# Designing a nanobody against ribosomal protein L35Ae

The target is eukaryotic ribosomal protein L35Ae.

Target sequence: MTRLYTKGRILSHTRGKRNTHPTTSLIQLEGVATKQETGFYLGKKIAYVYRAQRAIKGSKIRIIWGKVTRPHGNTGVVRAKFRVNLPPRTFGASCRVMLYPSNI

Starting nanobody, numbered sequentially along the chain: QVQLQESGGGLVQAGGSLRLSCAASGRTDDIILEGWFRQAPGTEREFVAAIDVIEGPTYYADSVKGRFTISIDKAKNTVYLQMNSLKPEDTAVYYCAAEQLGYDDSFRYYWGQGTQVTVSS

Structure prediction before any mutation:
Amino acid sequence: MTRLYTKGRILSHTRGKRNTHPTTSLIQLEGVATKQETGFYLGKKIAYVYRAQRAIKGSKIRIIWGKVTRPHGNTGVVRAKFRVNLPPRTFGASCRVMLYPSNI
Amino acid sequence: QVQLQESGGGLVQAGGSLRLSCAASGRTDDIILEGWFRQAPGTEREFVAAIDVIEGPTYYADSVKGRFTISIDKAKNTVYLQMNSLKPEDTAVYYCAAEQLGYDDSFRYYWGQGTQVTVSS
Repeated sequence: MTRLYTKGRILSHTRGKRNTHPTTSLIQLEGVATKQETGFYLGKKIAYVYRAQRAIKGSKIRIIWGKVTRPHGNTGVVRAKFRVNLPPRTFGASCRVMLYPSNI
Repeated sequence: QVQLQESGGGLVQAGGSLRLSCAASGRTDDIILEGWFRQAPGTEREFVAAIDVIEGPTYYADSVKGRFTISIDKAKNTVYLQMNSLKPEDTAVYYCAAEQLGYDDSFRYYWGQGTQVTVSS
């Protein structure tokens, strides 16, 4: 089955023991039920897409990029790190894991 | 709602080129991704190429990387797929697709009707 991305849901955000480290996000991958299945997604880019209040270059859509880093547990959850910490209000929000590398 | 119209399909000999166009109309403001999928008889629809219209990255299936190029003309709301070095296995109906972020933050998907590309040996 070929699709451009797999949908995910943000379950939680954790920070490292030292407050200076980026937050780790826990992501439930849709259609992924086991730890073994998560292996395909490791290292792939992940995007959180949202609508902002102000337009930039004619668009109110924003993307925060990150990367899937490792499995979490046995039920299809992965850990991801985003380029910037996601806002706390993103609990339960949708994101996407890109299945193909981008040109940039 | 968004309407997508493909054009540019046809019959071409192996090694040849075609350029597909996908014109988008309607409420196009919050389109995030536009791309191309294809389906040959007896197969499932498969991803070909996409462009992120917000930030510009492009994505290609392995089978077309290096031969196909996706681009966009935002002023015309039109996405192009330049297909070079065509092979008989590229024969399929090519569909334009778009993803839009709805005002309720849900993702909405739109598909064109498809355009036939046939590559003869």

None of these binders has been made or tested, and every structure and binding effect described here is a prediction.

## CDR1 and CDR3 around target R51

Problem: Suppose the first step introduces D29→S into the binder's CDR1. What happens to binding?

Solution: Predicted binding stays about level. Neither aspartate nor serine holds a steady contact with the target, which probably explains why the lost charge matters so little. The starting design remains the parent sequence, the best so far and the basis for the next step.

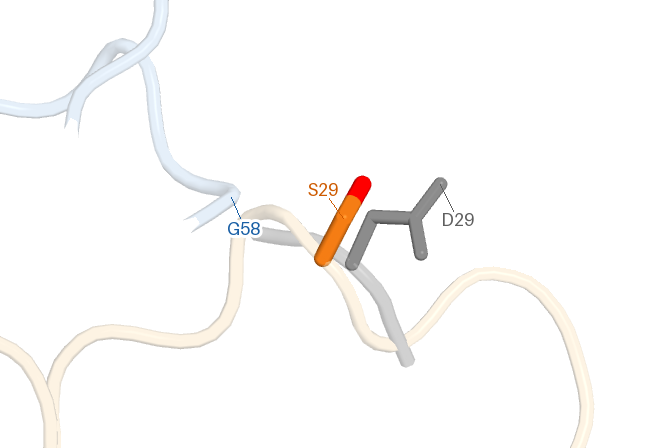
D29→S is shown with target G58, with the old side chain in gray, the new one in orange and the target in blue. The close-ups each come from a single predicted structure, whose polar contacts are dashed; the description keeps to bonds found in a majority of the models.

Problem: Do L101→F and D105→R, both in CDR3, leave binding intact?

Solution: Yes, predicted binding is essentially untouched. Leucine 101 lies against target Y50, R51 and I61. Phenylalanine, also hydrophobic, meets target V49, Y50 and I61 and keeps the backbone hydrogen bond to target R51. Binder D105 only grazes that arginine, and its replacement has no steady partner. The pair is not carried forward.

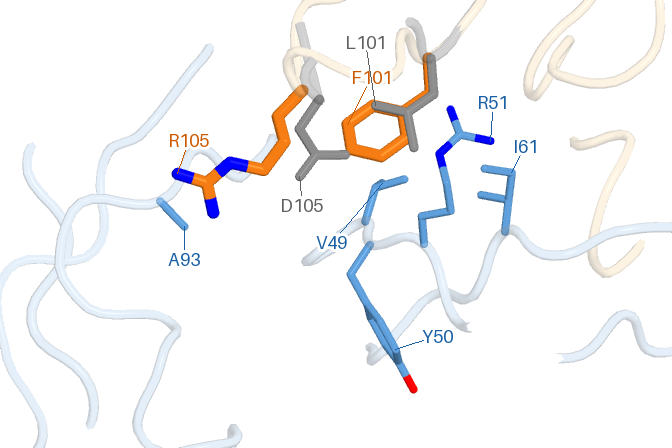
L101→F and D105→R are shown with target V49, Y50, R51 and I61.

Problem: Plainly put, do D30→W and L33→E in CDR1, with G56→W in CDR2, help or harm binding?

Solution: They harm predicted binding badly. Tryptophan 30 rests against target R51 and K60 but cannot form aspartate's salt bridge to target R51. Glutamate 33 gains a salt bridge to target R96 while giving up leucine's contact with target Y5. Tryptophan 56 finds no steady partner. Any of these could contribute, and all are discarded.

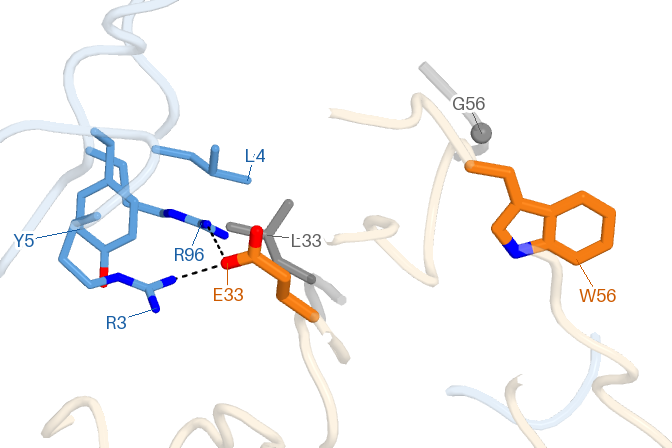
L33→E and G56→W are shown with target R3, L4, Y5 and R96.

## CDR2 and its neighbouring loops

Problem: Can I order Y59→K in CDR2 without worrying about losing binding?

Solution: No, predicted binding drops sharply. Binder Y59 nestles among target L4, M98, Y100, P101 and S102, whereas the lysine variant cannot be placed reliably on the target. A flexible, charged chain is probably a poor substitute for a broad ring in this largely nonpolar patch. Tyrosine stays.

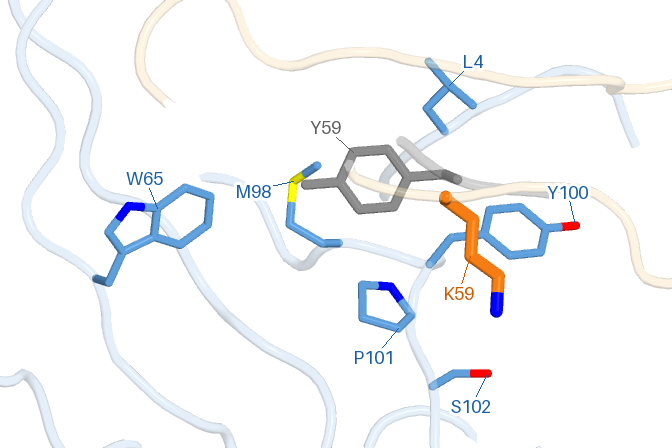
Y59→K is shown with target L4, M98, Y100, P101 and S102.

Problem: The next step combines L33→E, P57→N and G102→L, one in each CDR. What happens to binding?

Solution: Predicted binding decreases greatly. Glutamate 33 again gains the salt bridge to target R96 and loses touch with target Y5. Asparagine 57 meets target I104, as proline does. Leucine 102 loses glycine's backbone hydrogen bond to target R51, and binder Y109 loses its hydrogen bond to target Y5. The blame cannot be divided, and the parent sequence stands.

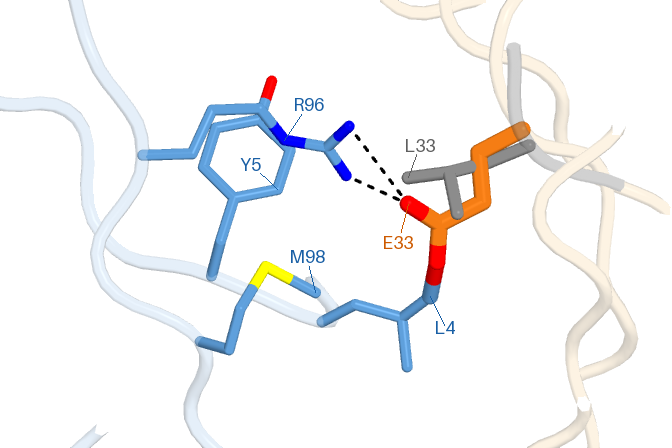
L33→E is shown with target L4, Y5, R96 and M98.

Problem: Does L101→E in CDR3 leave binding intact?

Solution: No, it severely impairs predicted binding, and no trustworthy arrangement of the complex emerges. Target R51 might look like a partner for an acid, but binder L101 also covers target Y50 and I61. Burying a charge against those side chains is likely costly. Leucine is retained.

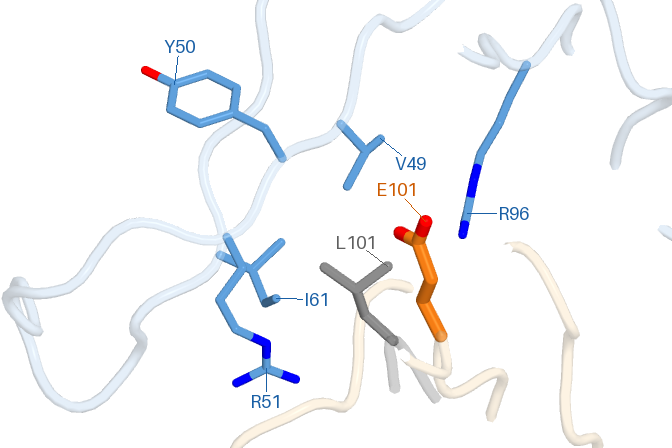
L101→E is shown with target V49, Y50, R51 and I61.

Problem: Do the CDR2 mutations G56→W and Y59→I help or harm binding?

Solution: They harm predicted binding. Isoleucine 59 reaches only target Y100 out of the patch that tyrosine covers. Glycine 56 brushes target N103 and I104, while tryptophan makes no lasting contact. The binder shifts, and its L33 comes away from target L4 and Y5. Neither mutation is kept.

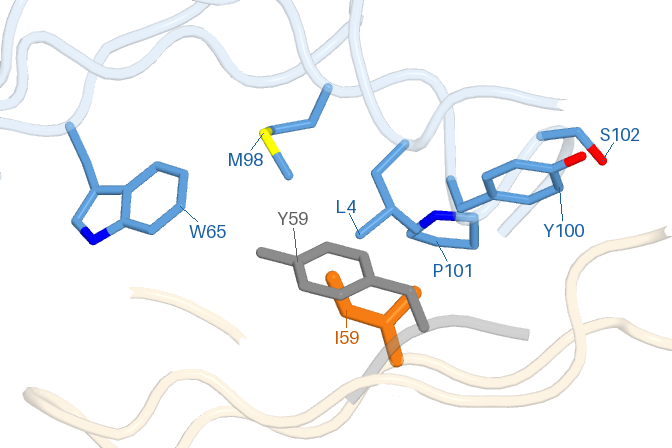
Y59→I is shown with target L4, M98, Y100, P101 and S102.

Problem: Can I order Y59→V alone and expect binding to hold?

Solution: No, binding likely drops a long way, and the model finds no dependable fit. Valine is hydrophobic but probably too short to span target L4, M98 and Y100 as tyrosine does. This suggests that size and shape matter here along with nonpolar character. The parent sequence is unchanged.

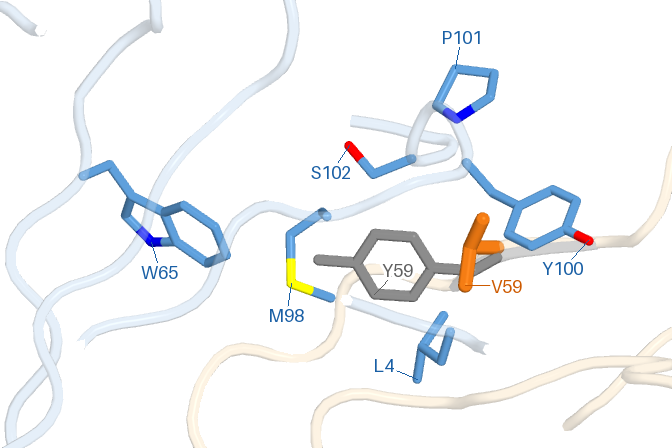
Y59→V, laid onto the parent's pose, is shown with target L4, M98, Y100, P101 and S102.

Problem: Suppose P57→N in CDR2 comes with Y103→K in CDR3. What happens to binding?

Solution: Predicted binding increases. Proline 57 sits against target I104, while asparagine only skims target W65, S102 and I104. Lysine 103 replaces tyrosine's contact with target R51 by a nearby positive charge, which would ordinarily repel it. The mutated residues' own contacts therefore do not explain the gain. Binder D105, however, now forms a salt bridge to target R51, which may compensate. Both mutations enter the parent sequence.

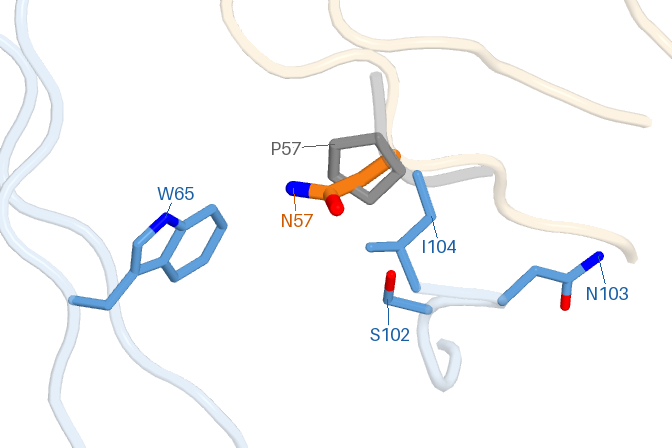
P57→N is shown with target W65, S102, N103 and I104.

## Polar and aromatic contacts across the loops

Problem: Do D30→I, E55→F and F107→N, one in each CDR, leave binding intact?

Solution: No, they greatly impair predicted binding and leave the binder's placement uncertain. In the parent sequence, D30 forms a salt bridge with target R51, E55 hydrogen-bonds to target W65, and F107 leans on target R96. The replacements remove both acids and the ring at 107, so no single cause can be picked out. All are dropped.

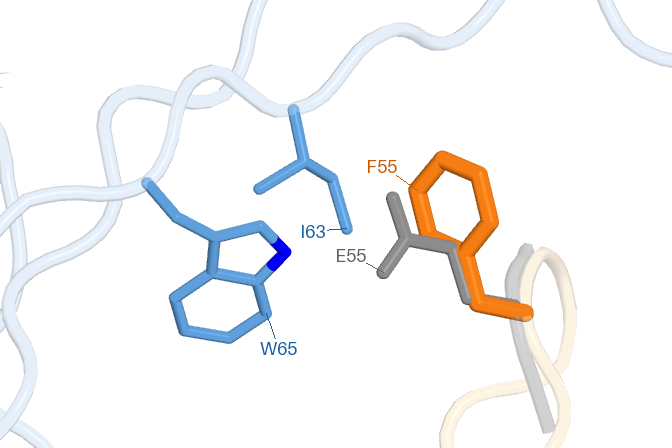
E55→F, laid onto the parent's pose, is shown with target I63 and W65.

Problem: Does E99→Y in CDR3 help or harm binding?

Solution: It harms predicted binding considerably. Glutamate 99 hydrogen-bonds to target Y5 and forms a salt bridge with target R96. Tyrosine instead settles against target L4 and M98, and the binder moves, pulling its L33 and F47 off target L4. The new nonpolar contacts apparently cannot replace the acid's polar anchoring. Glutamate stays.

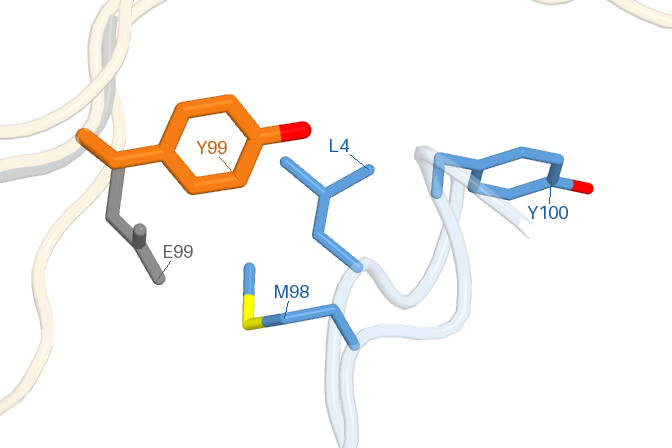
E99→Y is shown with target L4, M98 and Y100, with the parent binder laid onto the new pose.

Problem: Can I order Y59→Q in CDR2 with D105→E in CDR3 without risking binding?

Solution: No, predicted binding falls steeply, with no reliable model of the complex. Glutamine lacks the ring that binder Y59 lays against target L4, M98 and Y100. Glutamate 105 keeps the charge that pairs with target R51 but lengthens the side chain. Earlier steps make position 59 the likelier cause, though this pair cannot prove it. Neither is adopted.

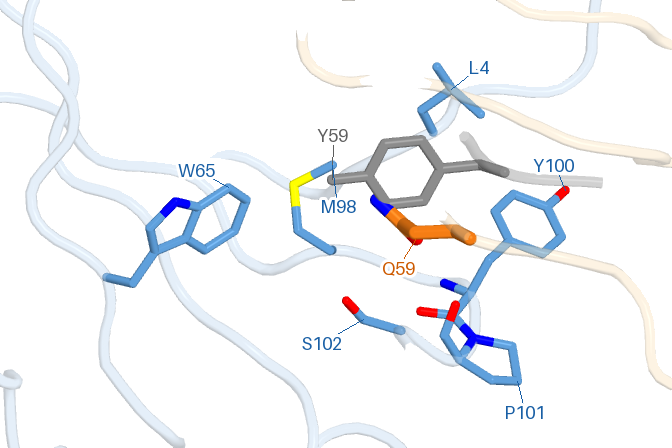
Y59→Q is shown with target L4, M98, Y100, P101 and S102.

Problem: This step introduces E55→K in CDR2. What happens to binding?

Solution: Predicted binding decreases sharply, and the binder has no convincing position on the target. Glutamate 55 can accept a hydrogen bond from the ring NH of target W65. Lysine's charged amine cannot, and it reverses the local charge too, so either effect may contribute. The parent sequence keeps E55.

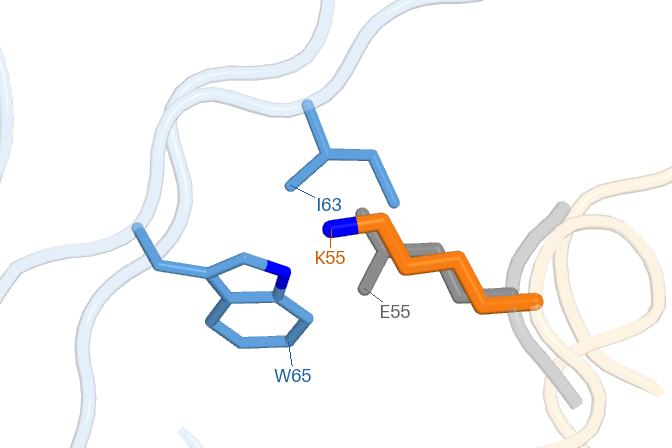
E55→K is shown with target I63 and W65.

Problem: Does Y59→V leave binding intact now that the parent sequence carries N57 and K103?

Solution: No, predicted binding is again badly impaired, and the fit remains unresolved. Binder Y59 still covers the patch around target L4 and Y100, and the adopted mutations apparently do not make up for shrinking it. Tyrosine is retained.

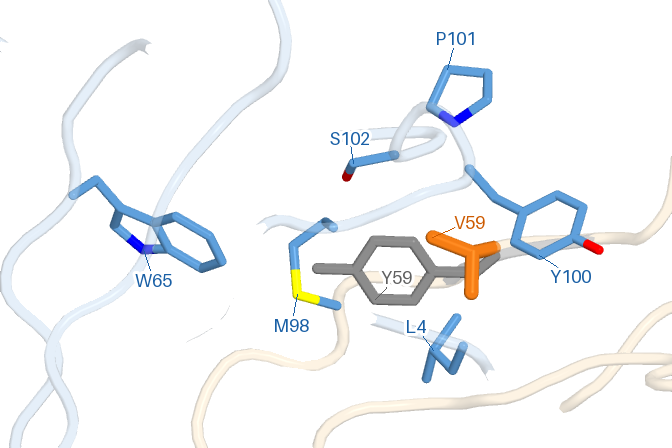
Y59→V, laid onto the current parent's pose, is shown with target L4, M98, Y100, P101 and S102.

## CDR3 and CDR2 along the target's strands

Problem: Do L101→F and G102→L in CDR3 help or harm binding?

Solution: They harm predicted binding greatly. Phenylalanine keeps leucine's contacts and adds target V49, and both positions retain their backbone hydrogen bonds to target R51. Binder Y59 loses touch with target L4, but the contacts do not readily explain so large a fall. F101 is tolerated in an earlier pairing, so suspicion falls on replacing the flexible glycine, although that mutation is never tried alone. Both are discarded.

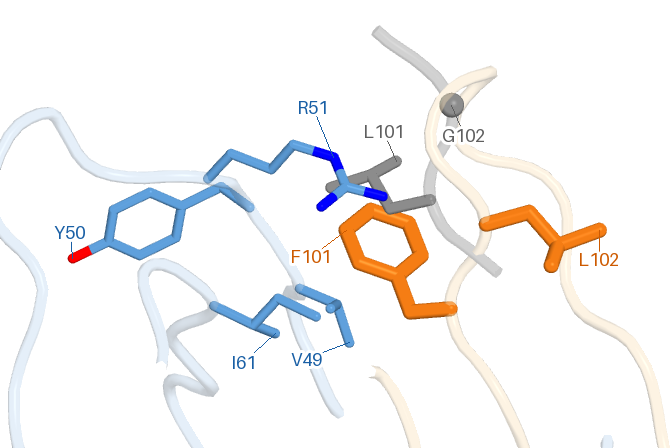
L101→F and G102→L are shown with target V49, Y50, R51 and I61.

Problem: Can I order L101→M without worrying about losing binding?

Solution: Yes, binding is predicted to improve. Methionine keeps leucine's contacts with target Y50 and I61 and the backbone hydrogen bond to target R51. It gains no new partner, so the contacts alone do not account for the result. Its unbranched, flexible chain may simply fit this surface more comfortably. M101 joins the parent sequence.

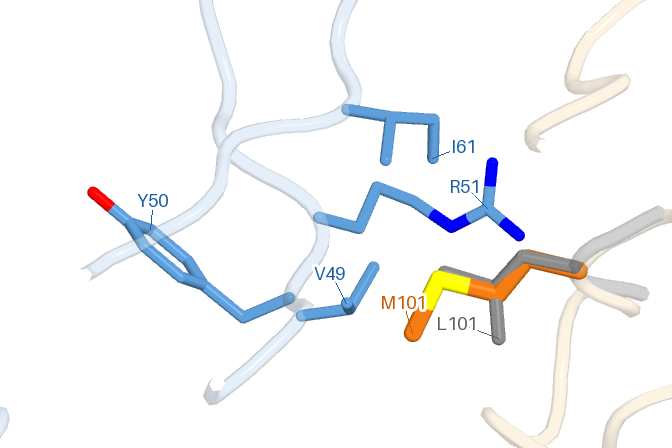
L101→M is shown with target V49, Y50, R51 and I61.

Problem: Suppose D29→K and I32→V in CDR1 come with D52→I in CDR2. What happens to binding?

Solution: Predicted binding increases. Position 29 still has no steady partner, and valine 32 touches target V49 just as isoleucine does. Aspartate 52 hardly reaches target I63 and W65, whereas isoleucine sits snugly against both, a natural match for these hydrophobic side chains.

The binder's framework also gains contacts: F37 meets target M1, F47 meets target R3, and E44 forms a salt bridge with that arginine. I52 is a plausible contributor, but no variant isolates it. All three mutations are carried forward.

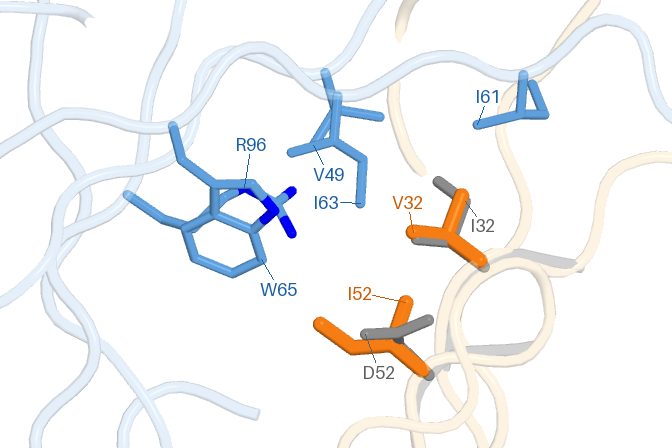
I32→V and D52→I are shown with target V49, I61, I63 and W65.

Problem: Do E55→Y and G56→Y in CDR2 leave binding intact?

Solution: No, they impair predicted binding. Tyrosine 55 stays against target I63 and hydrogen-bonds to its backbone, but gives up glutamate's bond to target W65. Tyrosine 56 finds no steady partner where glycine brushes target I104. Binder E44 and F47 also let go of target R3, and binder I54 leaves target I63. Either mutation could be responsible, and neither is kept.

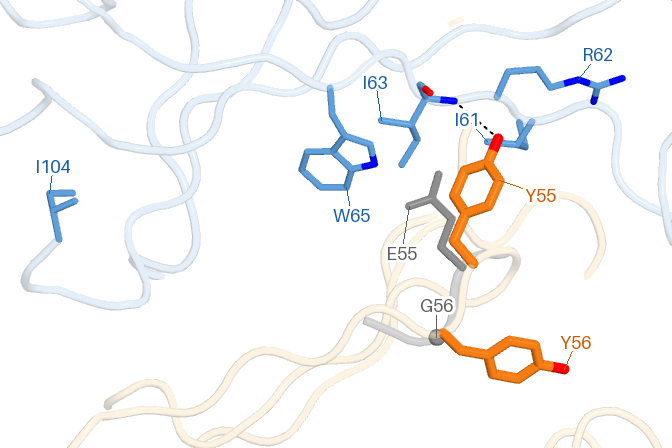
E55→Y and G56→Y are shown with target I61, I63, W65 and I104.

## The interface as a whole

The best design carries D29→K, I32→V, D52→I, P57→N, L101→M and Y103→K. It is predicted to bind far better than the starting nanobody, and its interface is modelled with confidence.

Final sequence: QVQLQESGGGLVQAGGSLRLSCAASGRTKDIVLEGWFRQAPGTEREFVAAIIVIEGNTYYADSVKGRFTISIDKAKNTVYLQMNSLKPEDTAVYYCAAEQMGKDDSFRYYWGQGTQVTVSS

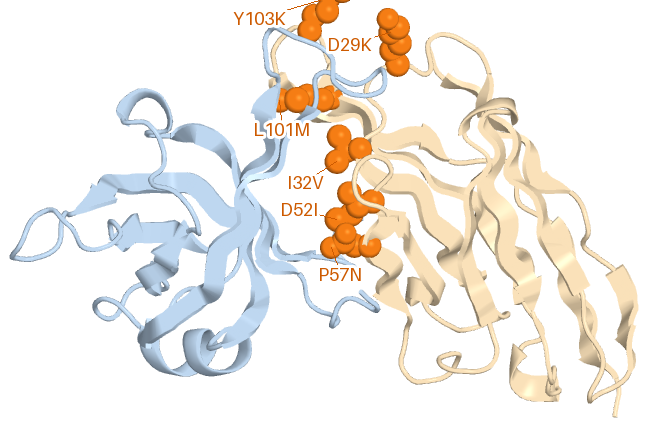
The final complex is shown with the target in pale blue, the binder in pale orange and the side chains that differ from the start as orange spheres.

The predictions favor hydrophobic side chains of the right shape on this target's nonpolar patches. Binder position 59 needs its tyrosine against target L4, M98, Y100, P101 and S102. At binder position 101, beside target Y50 and I61, methionine does best of the residues tried. Isoleucine at binder position 52 appears to suit target I63 and W65, and binder L33 covers target L4 and Y5.

Around these patches, the predictions favor acids with specific partners: binder E99 with target Y5 and R96, and binder E55 with target W65. Less directly, they support binder D30 and D105 with target R51, and binder E44 with target R3.

The changes they disfavor are smaller or charged residues at binder position 59, an acid at 101, an aromatic at 99 and a positive charge at 55. Glutamate at 33 and bulky replacements for glycines 56 and 102 also warrant caution, although these appear only in combinations.